# Editing a nanobody against a nucleotidyltransferase substrate binding protein

The target, from Pseudomonadota: MSLNFDPMARCIHTLEESLSHLDRCDSSEILHEVFRNAVIKGFELTLEISGKALRKSLQEYTGNPGAVNKLVFKDLFRHAARHEIMTIEEVERWFAYRDSRNDTAHDYGEQFATEVMGMIRTFVKDARHLHRVLEERHGASPKA

The starting nanobody: EVQLVESGGGLVQAGGSLRLSCVASGITISNRRMAWYRQPPGNERDWVATINSSAEMLADSVKGRFTVSRDNAKNTLYLQMNSLEPEDTATYYCWDRKNKIWGQGTLVTVSS

This is the structural model for those sequences.
Amino acid sequence: MSLNFDPMARCIHTLEESLSHLDRCDSSEILHEVFRNAVIKGFELTLEISGKALRKSLQEYTGNPGAVNKLVFKDLFRHAARHEIMTIEEVERWFAYRDSRNDTAHDYGEQFATEVMGMIRTFVKDARHLHRVLEERHGASPKA
Amino acid sequence: EVQLVESGGGLVQAGGSLRLSCVASGITISNRRMAWYRQPPGNERDWVATINSSAEMLADSVKGRFTVSRDNAKNTLYLQMNSLEPEDTATYYCWDRKNKIWGQGTLVTVSS
Repeated sequence: MSLNFDPMARCIHTLEESLSHLDRCDSSEILHEVFRNAVIKGFELTLEISGKALRKSLQEYTGNPGAVNKLVFKDLFRHAARHEIMTIEEVERWFAYRDSRNDTAHDYGEQFATEVMGMIRTFVKDARHLHRVLEERHGASPKA
Repeated sequence: EVQLVESGGGLVQAGGSLRLSCVASGITISNRRMAWYRQPPGNERDWVATINSSAEMLADSVKGRFTVSRDNAKNTLYLQMNSLEPEDTATYYCWDRKNKIWGQGTLVTVSS
């Protein structure tokens, strides 16, 4: 039985498109700020959907969905390392992504925005890699 | 009370190296989320690097050239900057996210 990771793929694609548009904009244009905000939101959404996708994978992989349902974000990624879905180094980066987002609503200032913009290309690579691993382990494959 | 004091800035030729220091007082930096930011002349502050108990993260623009570290015994945060480019010219600030305290900054000028 395969799992559907299309929602994650769509989030990553939208984020990639937002970043592509931002790269083509002159920083003085109003559209630059629009695409910058879209990239920041895309980071938050992709981070959230990645945790949900990993939870679905762990439920199928380990056979104990009840225990997996109770895991918080960082525990999901610790379990991913134990099941060789990702390396320890990848887990540490995902922890850093989570930490950059989630102190309080009052921390959504310029510091958060500049941090996201400074790491976004590494984040997109990591998200694409995770999606690829999940597809390989659980995704639908064409059958001859 | 809580103070962060940066040092180590200066004038350097492109391709050169500098190490910046941020000495903290009034807090203990071990296991704490600390960051480096920089402000190029006439521009806004940009994130450069973060260190916490789990990881070290560097901005894409400096990855492979800069490293962030700390010495808990000296209560000091470091930024090692290698292969410097003129675009790295900025005032560099250390940042304590918990108390929202900036240092006063240290100027780095990279000449071509």

The site is mostly helical. The target offers acidic Glu92, Asp99 and Glu115, polar Gln111, and nonpolar surface at Ala96, Gly118 and Met119. The nanobody meets it with its CDR loops and framework.

All structures and binding outcomes here are computational estimates, and none has been measured. Each variant is made from, and compared with, the best design so far, called the template. Residues belong to the nanobody unless identified as the target's.

## 1. Asn52Met, Trp95Val, Arg97His

CDR2's Asn52 hydrogen-bonds to target Asp99. In CDR3, Trp95 rests against target Gln111 and Arg97 salt-bridges target Asp107. What does replacing all three do?

Result: The prediction is about level, and the template stays. In a shifted pose, Met52 meets target Glu92, His97 grazes target Asp103, and Val95 has no steady partner. Arg33 switches its salt bridge from target Glu115 to Asp99, so gains may offset losses.

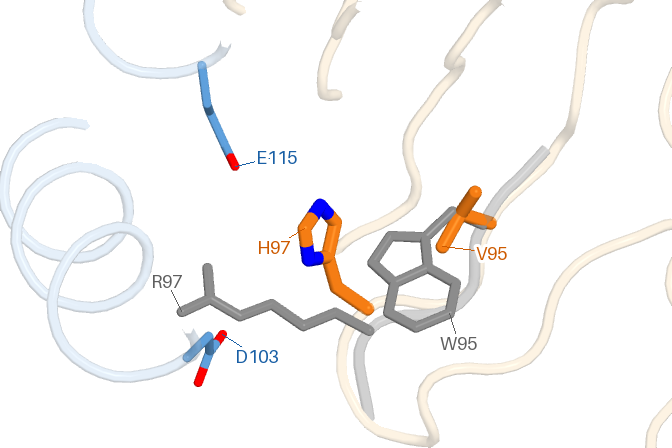
Arg97His and Trp95Val, with old side chains gray, new ones orange, and target Asp103 and Glu115 blue. Only one of the repeated predictions is pictured each time, with dashes for its possible hydrogen bonds; the text counts only contacts that most of the models share.

## 2. Lys98Gly

Lys98 in CDR3 makes no steady target contact. Does removing its side chain matter?

Result: The score hardly moves, so the edit is dropped. Contacts adjust elsewhere, but Gly98 also lacks a partner, suggesting that the lysine contributes little.

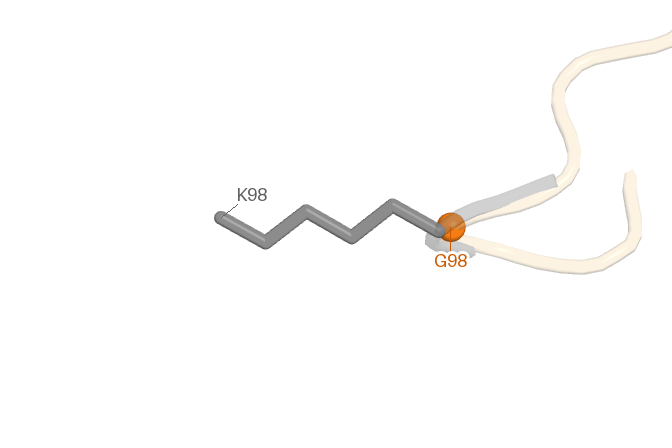
Lys98Gly, with no target residue near enough to draw.

## 3. Asn52Thr, Ala55Gly, Lys100Asn

In CDR2, Asn52 bonds to target Asp99 and Ala55 lies against target Ala96, while CDR3's Lys100 salt-bridges target Asp107. How does this combination fare?

Result: It comes out ahead in the prediction and becomes the template. The pose shifts: Thr52 brushes target Ala96, Gly55 loses contact, and Asn100 meets target Gln111. Arg33 gains a hydrogen bond to target Ala96's backbone and packing against target Ser100 and Glu115. This reseating may explain the gain, though no single edit can be credited.

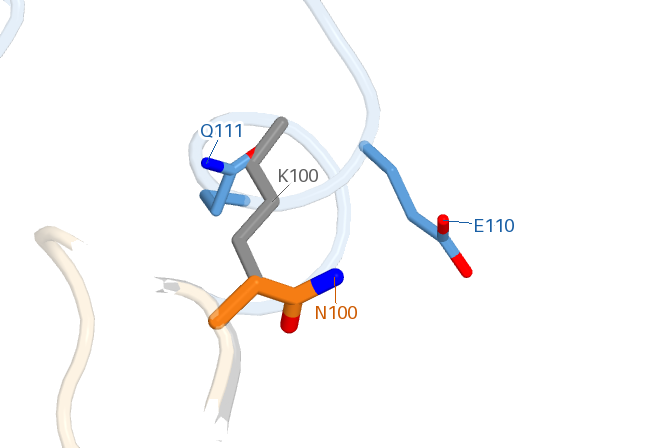
Lys100Asn beside target Glu110 and Gln111.

## 4. Arg33Glu, Leu58Phe

CDR1's Arg33 salt-bridges target Glu115, while CDR2's Leu58 only skims target Thr122. What follows from reversing one's charge and enlarging the other?

Result: The variant is predicted to bind far worse and has no reliable pose. Repulsion between Glu33 and target Glu115 is plausible, but Phe58 could contribute.

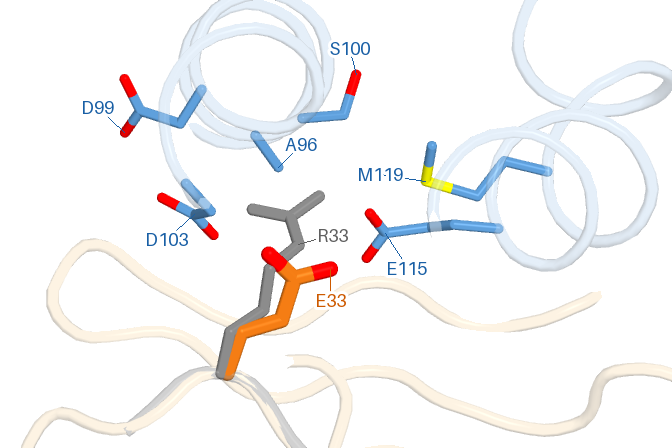
Arg33Glu overlaid on the template's pose, near target Asp99, Asp103 and Glu115.

## 5. Ser54Leu, Asn100Pro

CDR2's Ser54 lightly touches target Glu92 and Phe95, and Asn100 lies against target Gln111. How do nonpolar replacements compare?

Result: They fall far behind in the prediction, with no dependable placement. Leucine may crowd the target helix, or proline may distort CDR3.

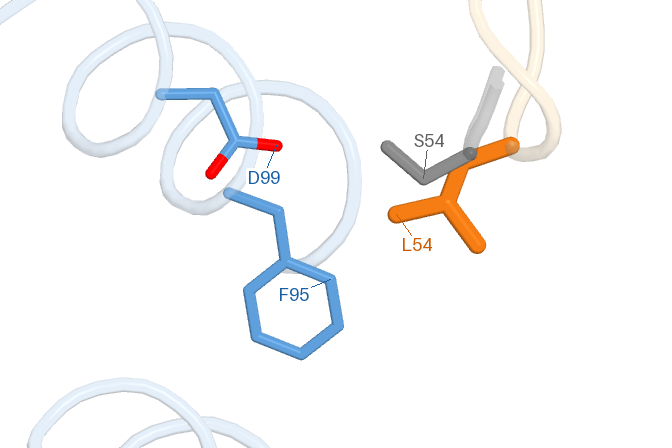
Ser54Leu beside target Phe95 and Asp99.

## 6. Ser53Ala

Ser53 in CDR2 has no steady partner on the target. What happens without its hydroxyl?

Result: Predicted binding is essentially unchanged, and the template stands. Ala53 makes no steady contact either, so the hydroxyl seems dispensable.

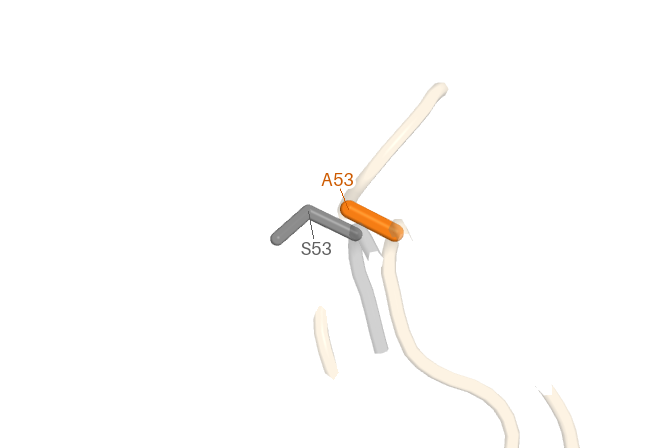
Ser53Ala, with no target residue close enough to show.

## 7. Arg33Gln, Arg97Glu, Asn100Asp

Both arginines salt-bridge target Glu115, Arg97 also hydrogen-bonds to target Ser100 and Thr104, and Asn100 contacts target Gln111. What does a more negative surface do?

Result: It is predicted to destabilize the complex greatly, and no trustworthy pose emerges. Removing positive charges while adding carboxylates probably mismatches this acidic patch.

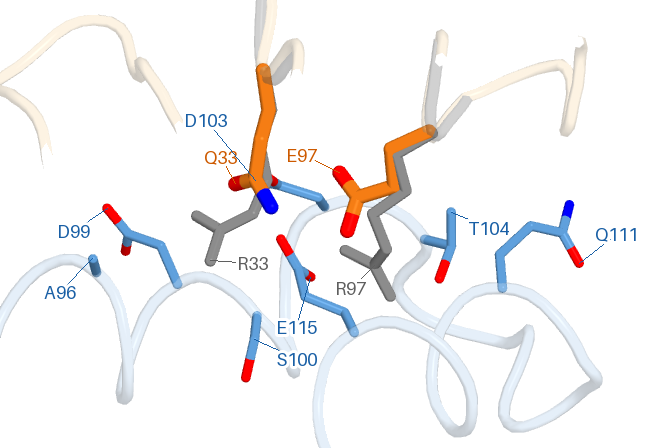
Arg97Glu and Arg33Gln overlaid on the template's pose, near target Ser100, Thr104 and Glu115.

## 8. Arg33Glu

Arg33 engages target Ala96, Ser100 and Glu115. What does reversing its charge do alone?

Result: The variant is far inferior by the score and cannot be placed with confidence. This edit is thus sufficient for a loss like variant 4's, probably because it faces target Asp99, Asp103 and Glu115 with another acid.

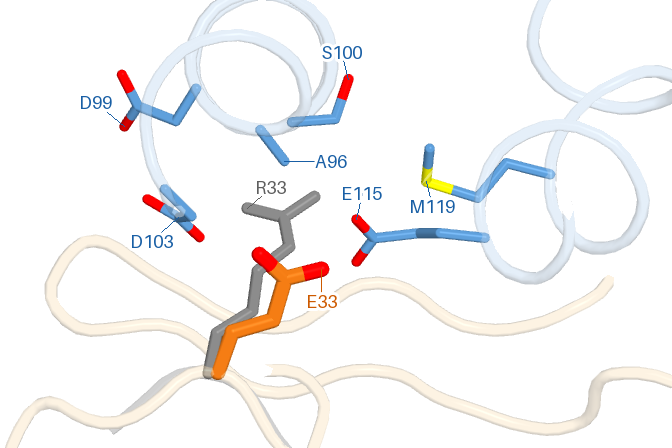
Arg33Glu overlaid on the template's pose, with target Ala96, Asp99, Ser100 and Glu115.

## 9. Arg33Pro, Ser54Arg, Asn100Tyr

Arg33 pairs with target Glu115, Ser54 grazes target Glu92 and Phe95, and Asn100 meets target Gln111. What if the positive charge moves to CDR2 while proline and tyrosine enter?

Result: Predicted binding is much worse, with no convincing pose. The lost salt bridge or the added bulk at positions 54 and 100 could be responsible.

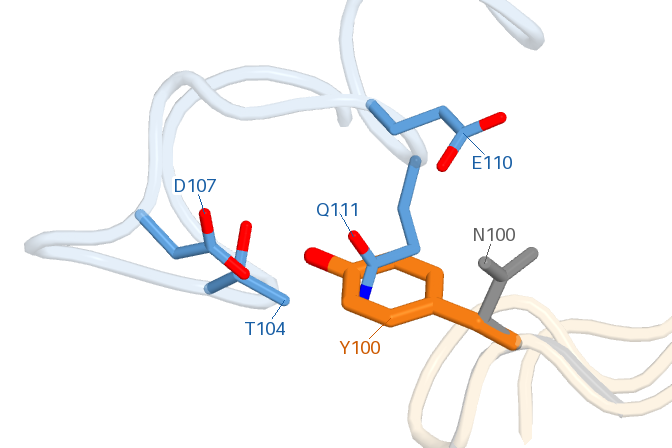
Asn100Tyr overlaid on the template's pose, near target Thr104, Asp107, Glu110 and Gln111.

## 10. Ser54Pro, Leu58Ile, Arg97Gly

Ser54 and Leu58 touch the target only lightly, whereas Arg97 engages target Ser100, Thr104, Gln111 and Glu115. Where do these edits leave the design?

Result: It comes out behind in the prediction. In a shifted pose, Pro54 skims target Phe95, Gly97 skims target Tyr108, and Ile58 has no steady contact. Losing Arg97's interactions is a likely cause, and Arg33 also loses its bond to target Ala96.

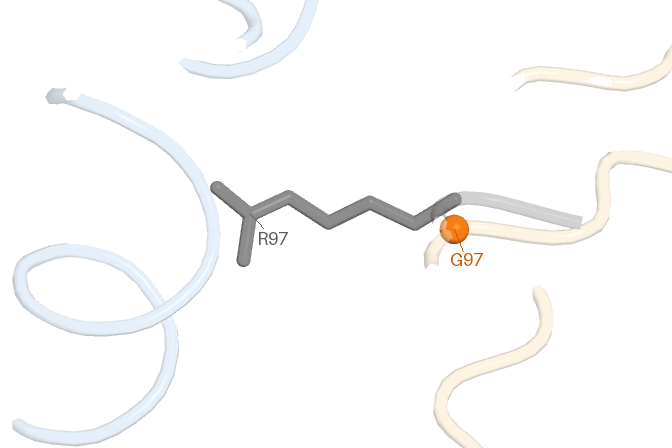
Arg97Gly, with no target residue within drawing range.

## 11. Arg33Tyr, Lys98Gly

Arg33 salt-bridges target Glu115 and bonds to target Ala96, while Lys98 now brushes target Gln111. What comes of an aromatic ring and a glycine?

Result: This variant is superior by the score and becomes the template. Tyr33 lies against target Asp99, Ser100 and Glu115, hydrogen-bonding to the last. As the pose shifts, framework Tyr37 gains packing against target Gln111, and Trp47 against target Thr114 and Glu115. Gly98 has no steady contact and was neutral on the earlier template, so tyrosine is the likelier contributor.

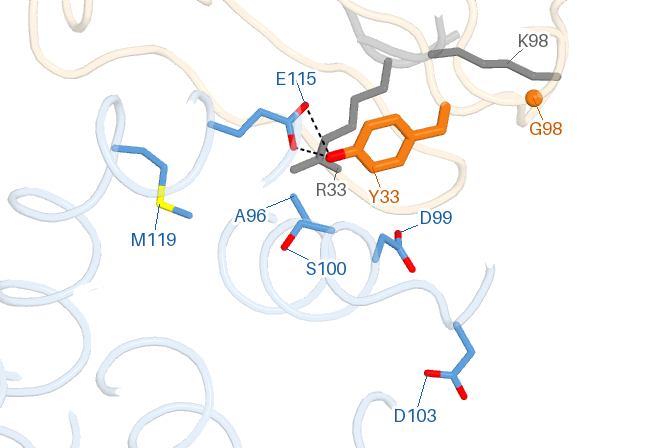
Arg33Tyr and Lys98Gly with target Asp99, Ser100 and Glu115.

## 12. Tyr33Asp, Ser53Glu, Trp95Leu

Tyr33 bonds to target Glu115, Ser53 grazes target Lys74 and Asp99, and Trp95 rests against target Gln111. How does the site receive two acids and a leucine?

Result: The edits are predicted to destabilize the complex severely, leaving no reliable pose. Repulsion near target Asp99 and lost aromatic packing are both plausible causes.

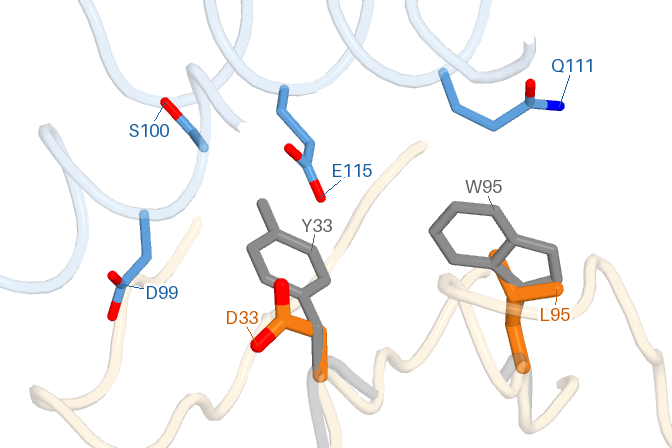
Tyr33Asp and Trp95Leu overlaid on the template's pose, near target Asp99, Gln111 and Glu115.

## 13. Tyr33Asn, Thr50Asn

Tyr33 and CDR2's Thr50 both hydrogen-bond to target Glu115. What happens with asparagine, another hydrogen-bond donor, in each place?

Result: The variant is predicted to bind worse. Asn33 scarcely reaches target Asp103, Asn50 only grazes target Glu115, and Thr52 loses its packing against target Ala96 and Asp99. Reach and shape seem to matter beyond simply having a donor.

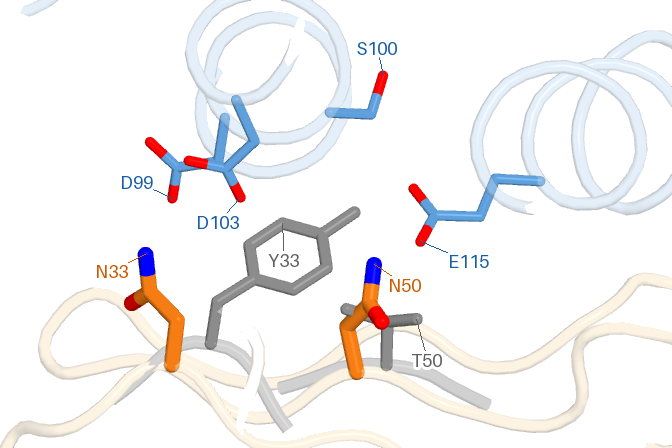
Tyr33Asn and Thr50Asn with target Asp99, Asp103 and Glu115.

## 14. Ser54Arg

In this template, Ser54 hydrogen-bonds to target Lys74 and sits against target Phe95. What does arginine do here?

Result: It lands far behind in the prediction, without a credible pose. A long cation probably crowds this spot and may repel target Lys74. Crowding would also fit variants 5 and 9.

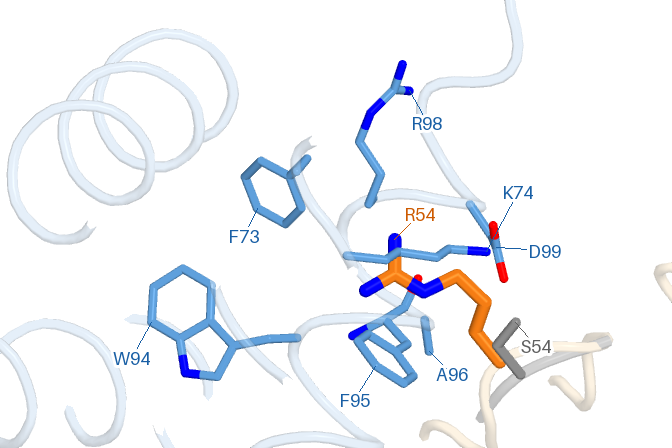
Ser54Arg overlaid on the template's pose, near target Lys74, Phe95 and Arg98.

## 15. Glu56Arg

CDR2's Glu56 lightly touches target Glu92, Arg93 and Ala96. What does a charge reversal do among these mixed neighbours?

Result: It is predicted to stabilize the complex and joins the template. Arg56 forms a salt bridge and a backbone-to-backbone hydrogen bond with target Glu92, and Arg97 gains packing against target Tyr108. Turning like charges into an attracting pair likely explains the gain.

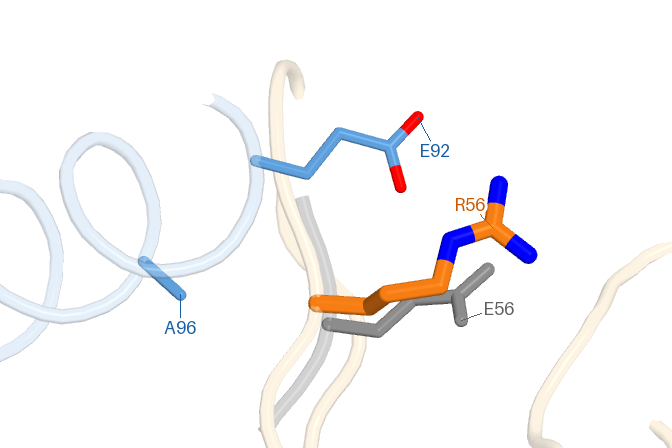
Glu56Arg beside target Glu92 and Ala96.

## 16. Tyr33Leu

Tyr33 lies against target Asp99 and Ser100 and bonds to target Glu115. How does a side chain with neither ring nor hydroxyl compare?

Result: The two are about even by the score, so tyrosine stays. Leu33 nestles against target Ser100 and Asp103, suggesting that packing here can suffice without the hydrogen bond.

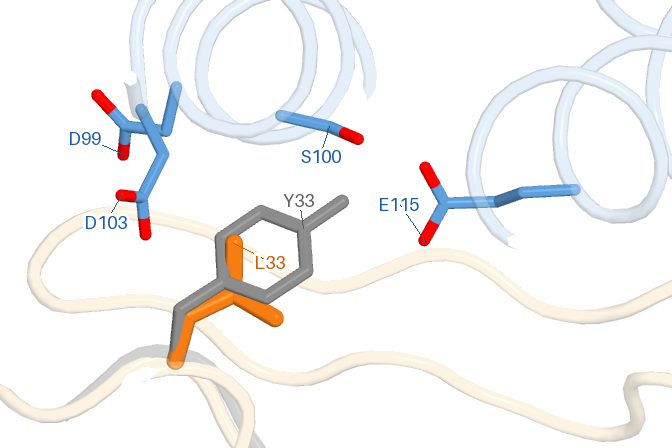
Tyr33Leu with target Asp99, Ser100, Asp103 and Glu115.

## What the target wants

The best design is variant 15, which carries Arg33Tyr, Asn52Thr, Ala55Gly, Glu56Arg, Lys98Gly and Lys100Asn. It is predicted to bind far better than the start, with a confidently modelled interface.

Its sequence: EVQLVESGGGLVQAGGSLRLSCVASGITISNRYMAWYRQPPGNERDWVATITSSGRMLADSVKGRFTVSRDNAKNTLYLQMNSLEPEDTATYYCWDRGNNIWGQGTLVTVSS

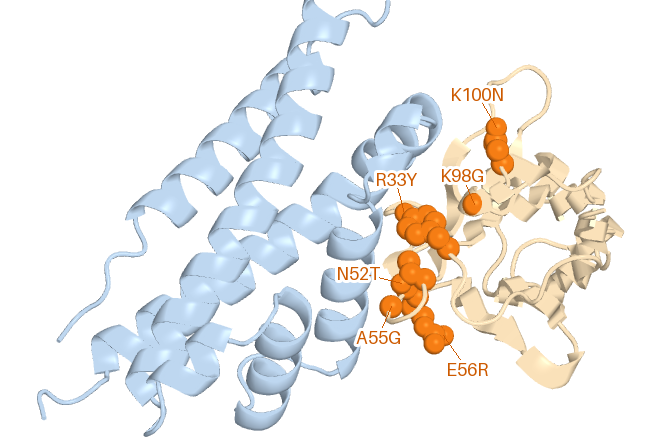
The final complex, with the target pale blue, the nanobody pale orange, and side chains that differ from the start as orange spheres.

The predictions favor a sizeable side chain at position 33 that packs near target Ser100, with tyrosine and leucine about equal. In CDR2, they favor Thr50 and Thr52 hydrogen-bonding to target Glu115 and Asp99, a small serine at 54 beside target Lys74, and arginine at 56 facing target Glu92.

In CDR3, the favored design keeps Trp95 against target Tyr108 and Gln111, and Arg97 bonded to the backbone of target Asp99 and Ser100. Its framework contacts, untested by edits, include aromatic Tyr37 and Trp102 on target Gln111, Trp47 across target Thr114, Glu115, Gly118 and Met119, and Asp60 bonded to target Gly118, Arg121 and Thr122.

The predictions argue most clearly against an acid at 33 and arginine at 54. Combined edits also warn, less certainly, against other bulky residues at 54 and against glycine or glutamate at 97.